# Reviewing a minibinder against an HxlR family regulator

The target is an HxlR family transcriptional regulator from Microbacteriaceae.

Target sequence: MTITDASARRPATPADLSDTAAGFDACDAPPACDVENSEARIVRDLLSRVGDKWSLLVIRMLHEHAMRFTELHRSIDGISHRMLTQTLRNLERDGLVSRTSYPEIPPRVEYAATDLGRSLALPVLGLVEWASANHASITSARDAFDAARD

Starting binder sequence: MSYAEVIVLFMLLAIEKIPDEEVRRELEKKAEKLYRKVKKSKDDDEAFREHGKEIAEIARLIKEEFKKQAEKQ

Modelled complex:
Amino acid sequence: MTITDASARRPATPADLSDTAAGFDACDAPPACDVENSEARIVRDLLSRVGDKWSLLVIRMLHEHAMRFTELHRSIDGISHRMLTQTLRNLERDGLVSRTSYPEIPPRVEYAATDLGRSLALPVLGLVEWASANHASITSARDAFDAARD
Amino acid sequence: MSYAEVIVLFMLLAIEKIPDEEVRRELEKKAEKLYRKVKKSKDDDEAFREHGKEIAEIARLIKEEFKKQAEKQ
């Protein structure tokens, strides 16, 4: 339990105090590591993929067949090496892309879209449909809001 | 590459999963034509202003086709 990490280390054992004194200040904060993997964070991260063109494009390019990093980088105009690395890491962590290392010399690494990754197509289109259909109403509301501030 | 271009490419991914071959083929033609129009747009503001209704219509047709398949279960 998180409470035992923060306070209860002391009564029977002063372990919580000694651990904080070891200079791991982030460990004394509320468990930030749990925030990275909490159900709320996971849902929020997955929803962000809908708005992230690089994530969607990577999934689309990997749809037909597995690709190596350099092949994928070449197929996506404008993505930097760092951005593609981070995008693939995020997608792999979320189970939307798989990474396979083949035992060759040197090892061959390939990426592919998973069934879960491909299943994002309908949810994404649902949000796009809503946004496109309501664009004029949202614009009108913005204009009214901005005009009222004067 | 614009976000609008990415969205239409993702439509093509969804369309591939449509079981009805005639509907799939017709929607592929519509989406490919839409992609060429969106690609000519200078930015996403222009793309959605000029083509947002068509984007929404094709997205709706894709959703309707999958809804029909689920109801036949």

Every structure and binding outcome here is predicted by computation; none has been measured.

## M11I and A56V

With the starting binder as the template, pairing M11I in helix 1 with A56V in helix 3 is predicted to be harmful. In the template, M11 rests on target L125, and A56 grazes target E129 and S132. The mutant cannot be placed reliably on the target. Both new side chains branch close to the backbone and may fit poorly, but their effects cannot be separated.

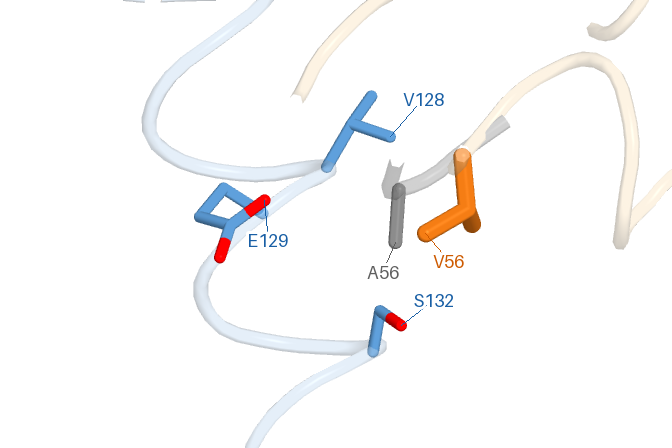
The A56V swap near target V128, E129 and S132, with the old side chain gray, the new one orange and target residues blue. Dashes in these pictures mark polar contacts in a single prediction; the discussion ignores those that don't recur across predictions.

## Y3R

Y3R, in helix 1, is predicted to be harmful. The tyrosine hydrogen-bonds to the backbone of target V50 and lies against target K53 and L56. With arginine, no dependable binding arrangement emerges. Losing the ring while bringing a positive charge near K53 is a plausible cause.

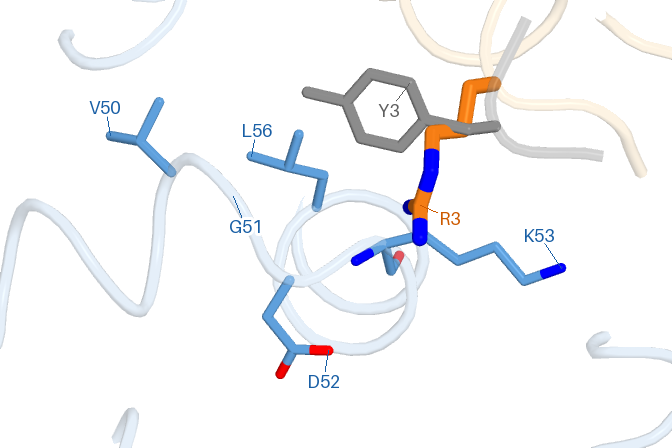
Y3R with target V50, G51, D52, K53 and L56.

## E16S

The helix 1 swap E16S is predicted to be harmless but brings no gain, so the template stands. E16 touches and hydrogen-bonds to target H63, yet also sits near the negative charge of target E64. Serine makes no lasting contact, so the lost bond and the relieved repulsion may cancel.

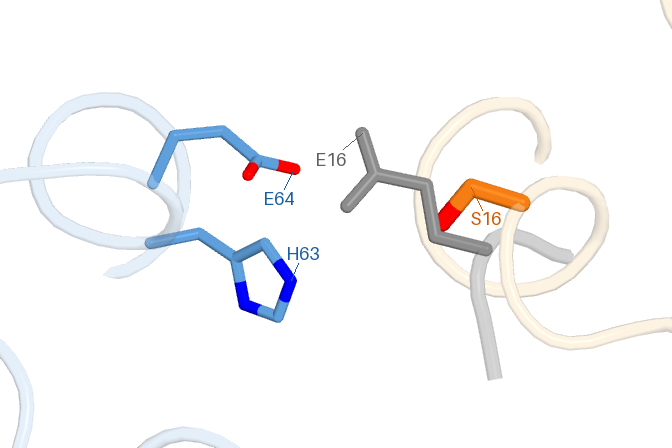
E16S beside target H63 and E64.

## Y3L and V6G

Together, Y3L and V6G in helix 1 are predicted to be harmful. They remove the Y3 hydrogen bond to target V50 and the valine that covers target L56 and L57, and the mutant's placement is uncertain. Glycine may also loosen the helix, though either swap could be responsible.

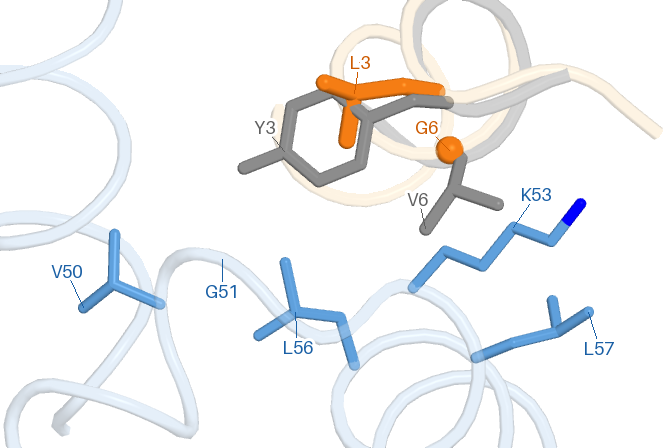
Y3L and V6G laid onto the template's pose, with target V50, G51, K53, L56 and L57.

## A56L

On its own, A56L is predicted to be harmful. This helix 3 alanine only brushes target E129 and S132, yet leucine leaves the binder without a credible docked position. The gap probably has room for little more than a methyl group.

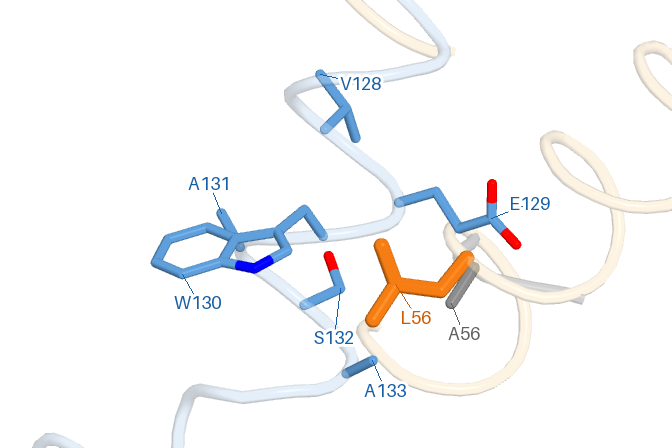
A56L laid onto the template's pose, with target V128 through A133.

## L13G and A14Q

The helix 1 pair L13G and A14Q is predicted to be helpful, and this mutant becomes the template. L13 leans on target R60 and H63, whereas glycine only skims R60. A14 hardly reaches target A121 and L125, while the longer, polar glutamine rests on A121 and hydrogen-bonds to target H63.

Elsewhere, binder F48 meets target H135, and binder I55 and A56 settle against target S132. Binder F10 and M11 lose target I59 and L125 respectively, and E16 loses its bond to H63. The binder seems to reseat itself, and neither swap can take the credit alone.

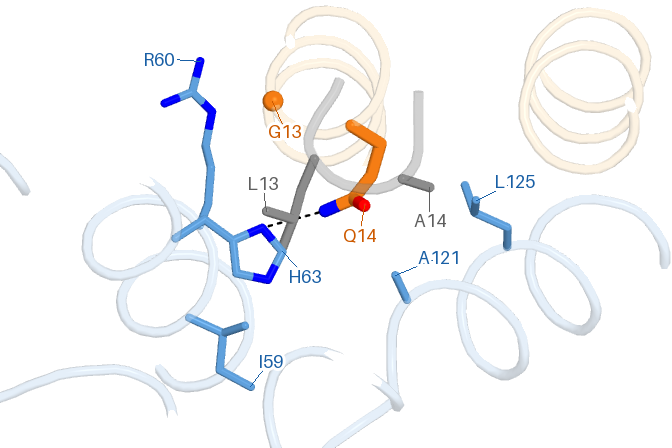
L13G and A14Q among target I59, R60, H63, A121 and L125.

## A59G

A59G in helix 3 comes out as harmful in the prediction. Alanine sits against target E129, while glycine holds no stable contact. Binder F10 gains target R60, but V6 loses target L56, and I55 and A56 leave target S132. The methyl group likely helps both to seat and to stiffen this helix.

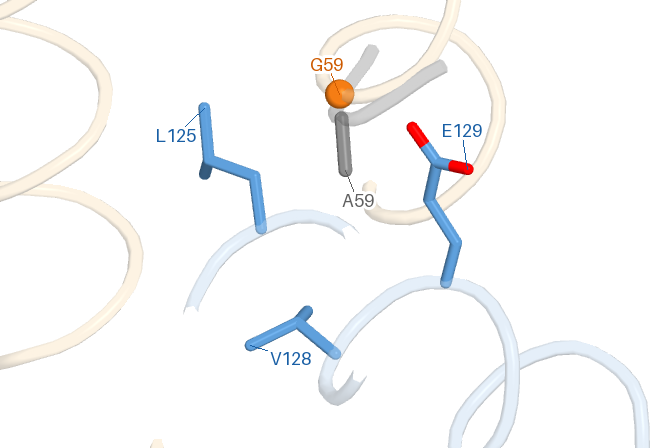
A59G facing target L125, V128 and E129.

## Q14L

The prediction for Q14L is neutral, and the template keeps glutamine. Leucine gives up the hydrogen bond to target H63, stays on target A121 and adds target L125. Binder M11 and A59 also reach L125, while binder K63 leaves target G126. Added nonpolar contact appears to make up for the polar bond.

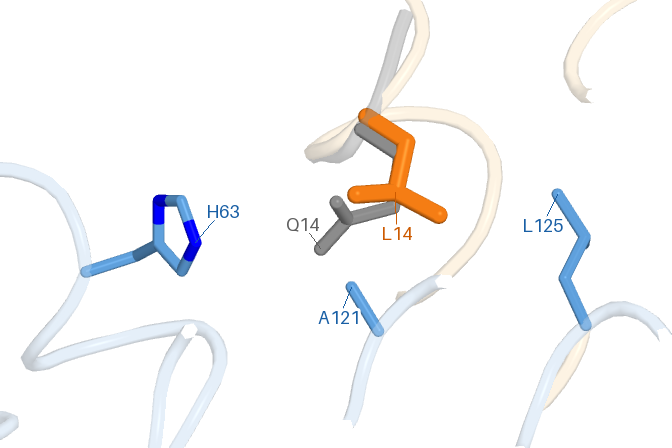
Q14L with target H63, A121 and L125.

## L9N

L9N in helix 1 is predicted to be harmless, with no advantage, and is not kept. L9 hydrogen-bonds to target R60 through its backbone, a link that asparagine preserves. The new side chain bonds to R60 as well, perhaps gaining little because water serves the amide about equally well.

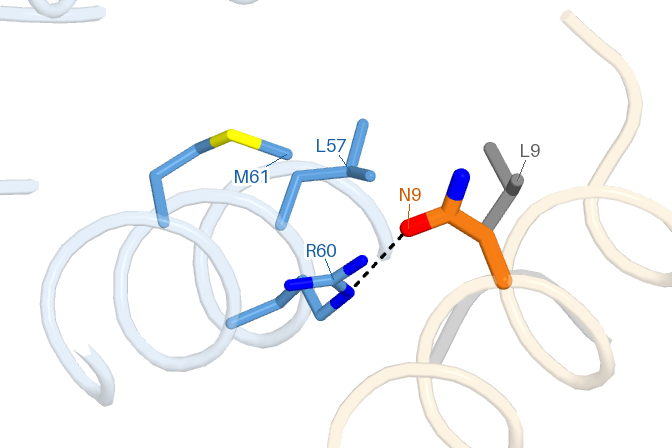
L9N near target L57, R60 and M61.

## V6D

Swapping in aspartate, V6D, is predicted to be harmful. Valine nestles among target K53, L56 and L57; aspartate has only a salt bridge to K53. Binder Y3 also loses target L56 and its bond to target V50, although F10 and F66 gain target L125. A charge pair seems a poor substitute for nonpolar cover here.

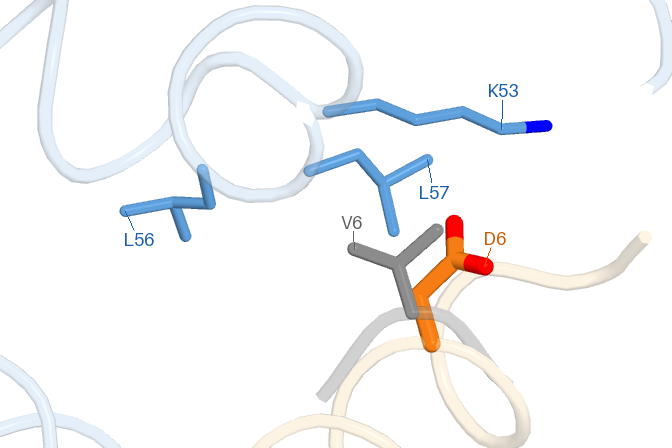
V6D with target K53, L56 and L57.

## M1P

At the binder's N-terminus, M1P is predicted to be helpful and enters the template. The backbone hydrogen bond to target K53 survives, while the side chain trades target L57 for W54. Proline often sits well against aromatic rings, and it has less flexibility to lose than methionine, which may explain the gain.

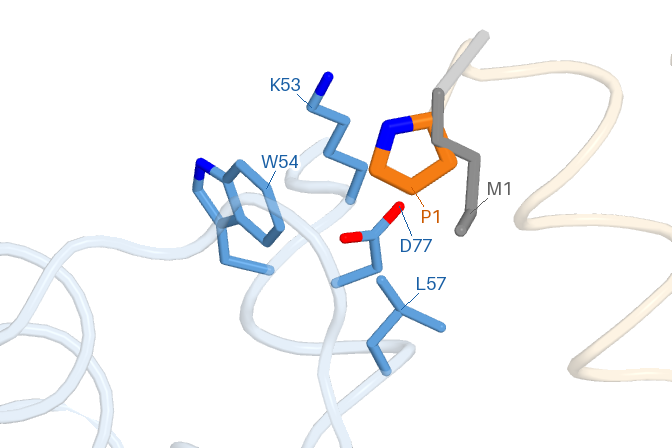
M1P among target K53, W54, L57 and D77.

## I7L and A56M

Combining I7L in helix 1 with A56M in helix 3 is predicted to be very harmful. In the template, I7 contacts target V128, and A56 now fits against target E129, S132 and A133. The mutant yields no trustworthy complex. Crowding at position 56 would agree with A56L, but a cost from I7L cannot be excluded.

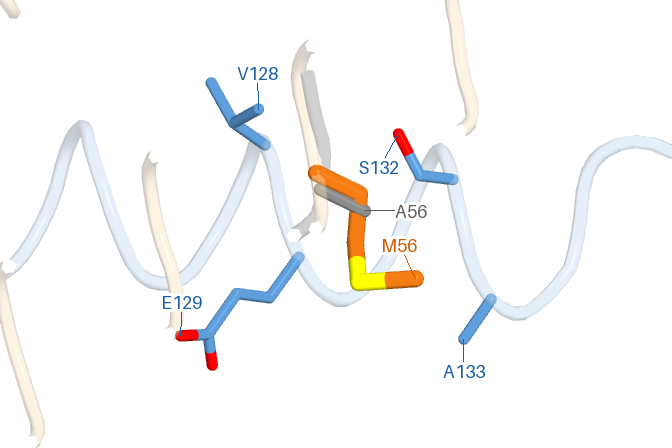
A56M facing target V128, E129, S132 and A133.

## I62G

Removing a helix 3 side chain with I62G is predicted to be harmful. Isoleucine presses on target L125, which glycine scarcely reaches. Binder Q14, A59 and F66 pick up target L125, V128 and A121 respectively, without making up the loss. Reduced hydrophobic bulk and a less stable helix are both plausible causes.

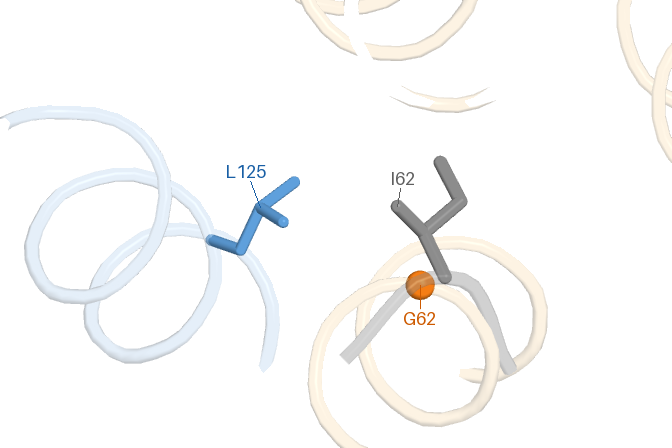
I62G beside target L125.

## F10L

F10L in helix 1 is predicted to be helpful and is carried into the template. Phenylalanine spans target L56, A121 and V124, while leucine keeps only L56. Binder Q14 gains target L122, but binder I62 and K63 lose target L125, and K63 also loses L122. These contacts do not explain the improvement.

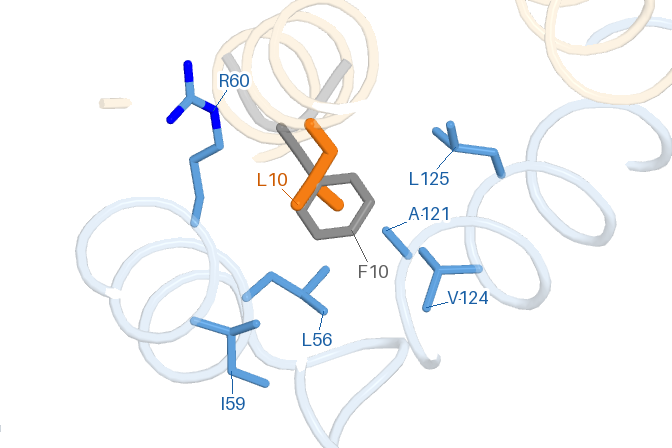
F10L among target L56, I59, R60, A121, V124 and L125.

## Y3M and Q14L

The mutant carrying Y3M and Q14L is predicted to be harmful to binding. Methionine keeps target G51, K53 and L56 but loses both the contact and the hydrogen bond with target V50. Q14 now lies on target A121 and L122, to which leucine adds L125. Binder I62 regains L125, while binder K17 loses a hydrogen bond to target H63. Since Q14L alone is neutral on an earlier template, suspicion falls mainly on losing the tyrosine.

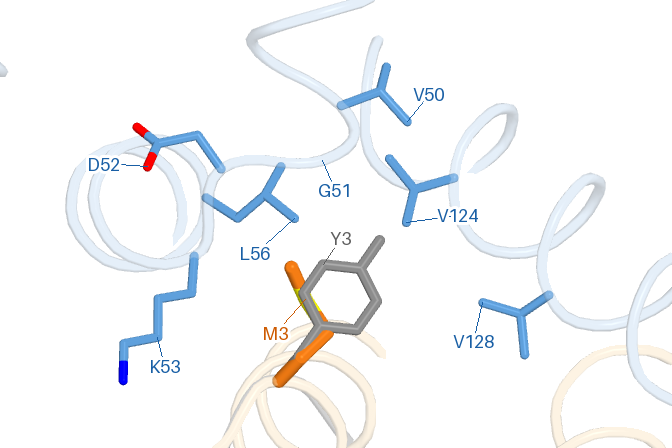
Y3M with target V50, G51, D52, K53, L56, V124 and V128.

## L10E and Q14Y

Made together in helix 1, L10E and Q14Y are predicted to be severely harmful. Position 10 leaves target L56 for target R60, without forming a salt bridge. Y14 retains target A121 and L122 and hydrogen-bonds to the L122 backbone. Binder E16 loses its salt bridge to target R60, and binder F66 comes off L122. A charge in a nonpolar site is the likelier problem, though neither swap is tested alone.

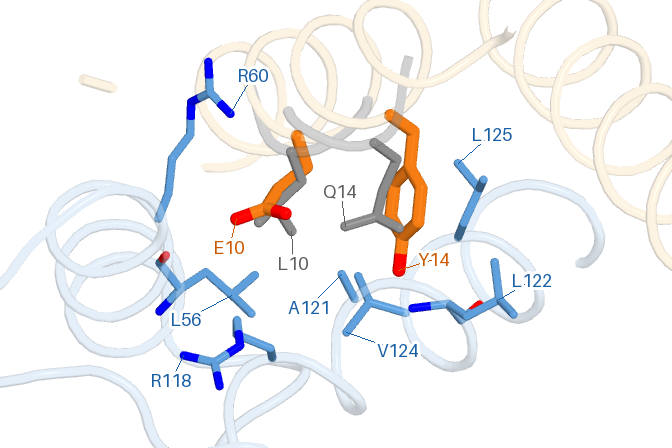
L10E and Q14Y among target L56, R60, R118, A121, L122, V124 and L125.

## K63I

In helix 3, K63I is predicted to be harmless but no improvement, so lysine stays. Its salt bridge to target E129 gives way to glancing contact with target L125 and G126. Binder E16 and K17 also lose their polar links to target R60 and H63, suggesting that these interactions contribute little overall.

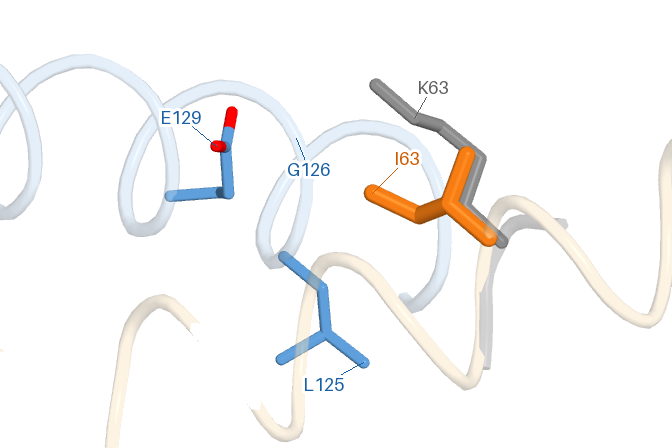
K63I near target L125, G126 and E129.

## The resulting design

The best design overall is the template formed by F10L, which also carries M1P, L13G and A14Q. It is predicted to be a far better binder than the start, with a confidently modelled interface.

Final binder sequence: PSYAEVIVLLMLGQIEKIPDEEVRRELEKKAEKLYRKVKKSKDDDEAFREHGKEIAEIARLIKEEFKKQAEKQ

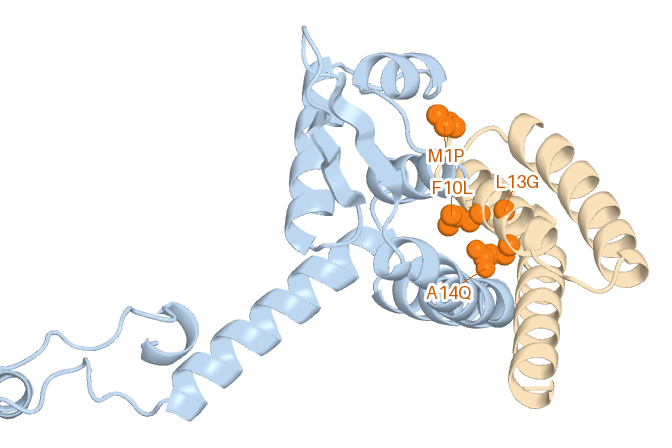
The whole final complex, with the target pale blue, the binder pale orange and side chains that differ from the start as orange spheres.

## What this target wants from a binder

The predictions favor a largely nonpolar helix 1 face over target K53, L56 and L57. Binder position 3 does best as tyrosine, which combines ring contact with a hydrogen bond to the backbone of target V50. Valine suits position 6, leucine is preferred to phenylalanine at 10, and proline at 1 sits against target W54. Binder I7 and M11 extend this face to target V128 and L125, though neither is tested alone. Position 14 accepts glutamine or leucine beside target A121, at least with glycine at 13.

Along helix 3, the predictions favor close approach to the target stretch from L122 to A133. That means alanine at binder positions 56 and 59, with F66 resting on target L122. Isoleucine is preferred to glycine at 62, although its target contact is absent from the final model.

The swaps to avoid are larger residues at 56, glycine at 59 or 62, replacements for Y3, and acidic residues at 6 and probably 10. Binder positions 9, 16 and 63 each tolerate the one alternative tried, so the predictions generally favor close nonpolar fit over extra polar bonds at those sites.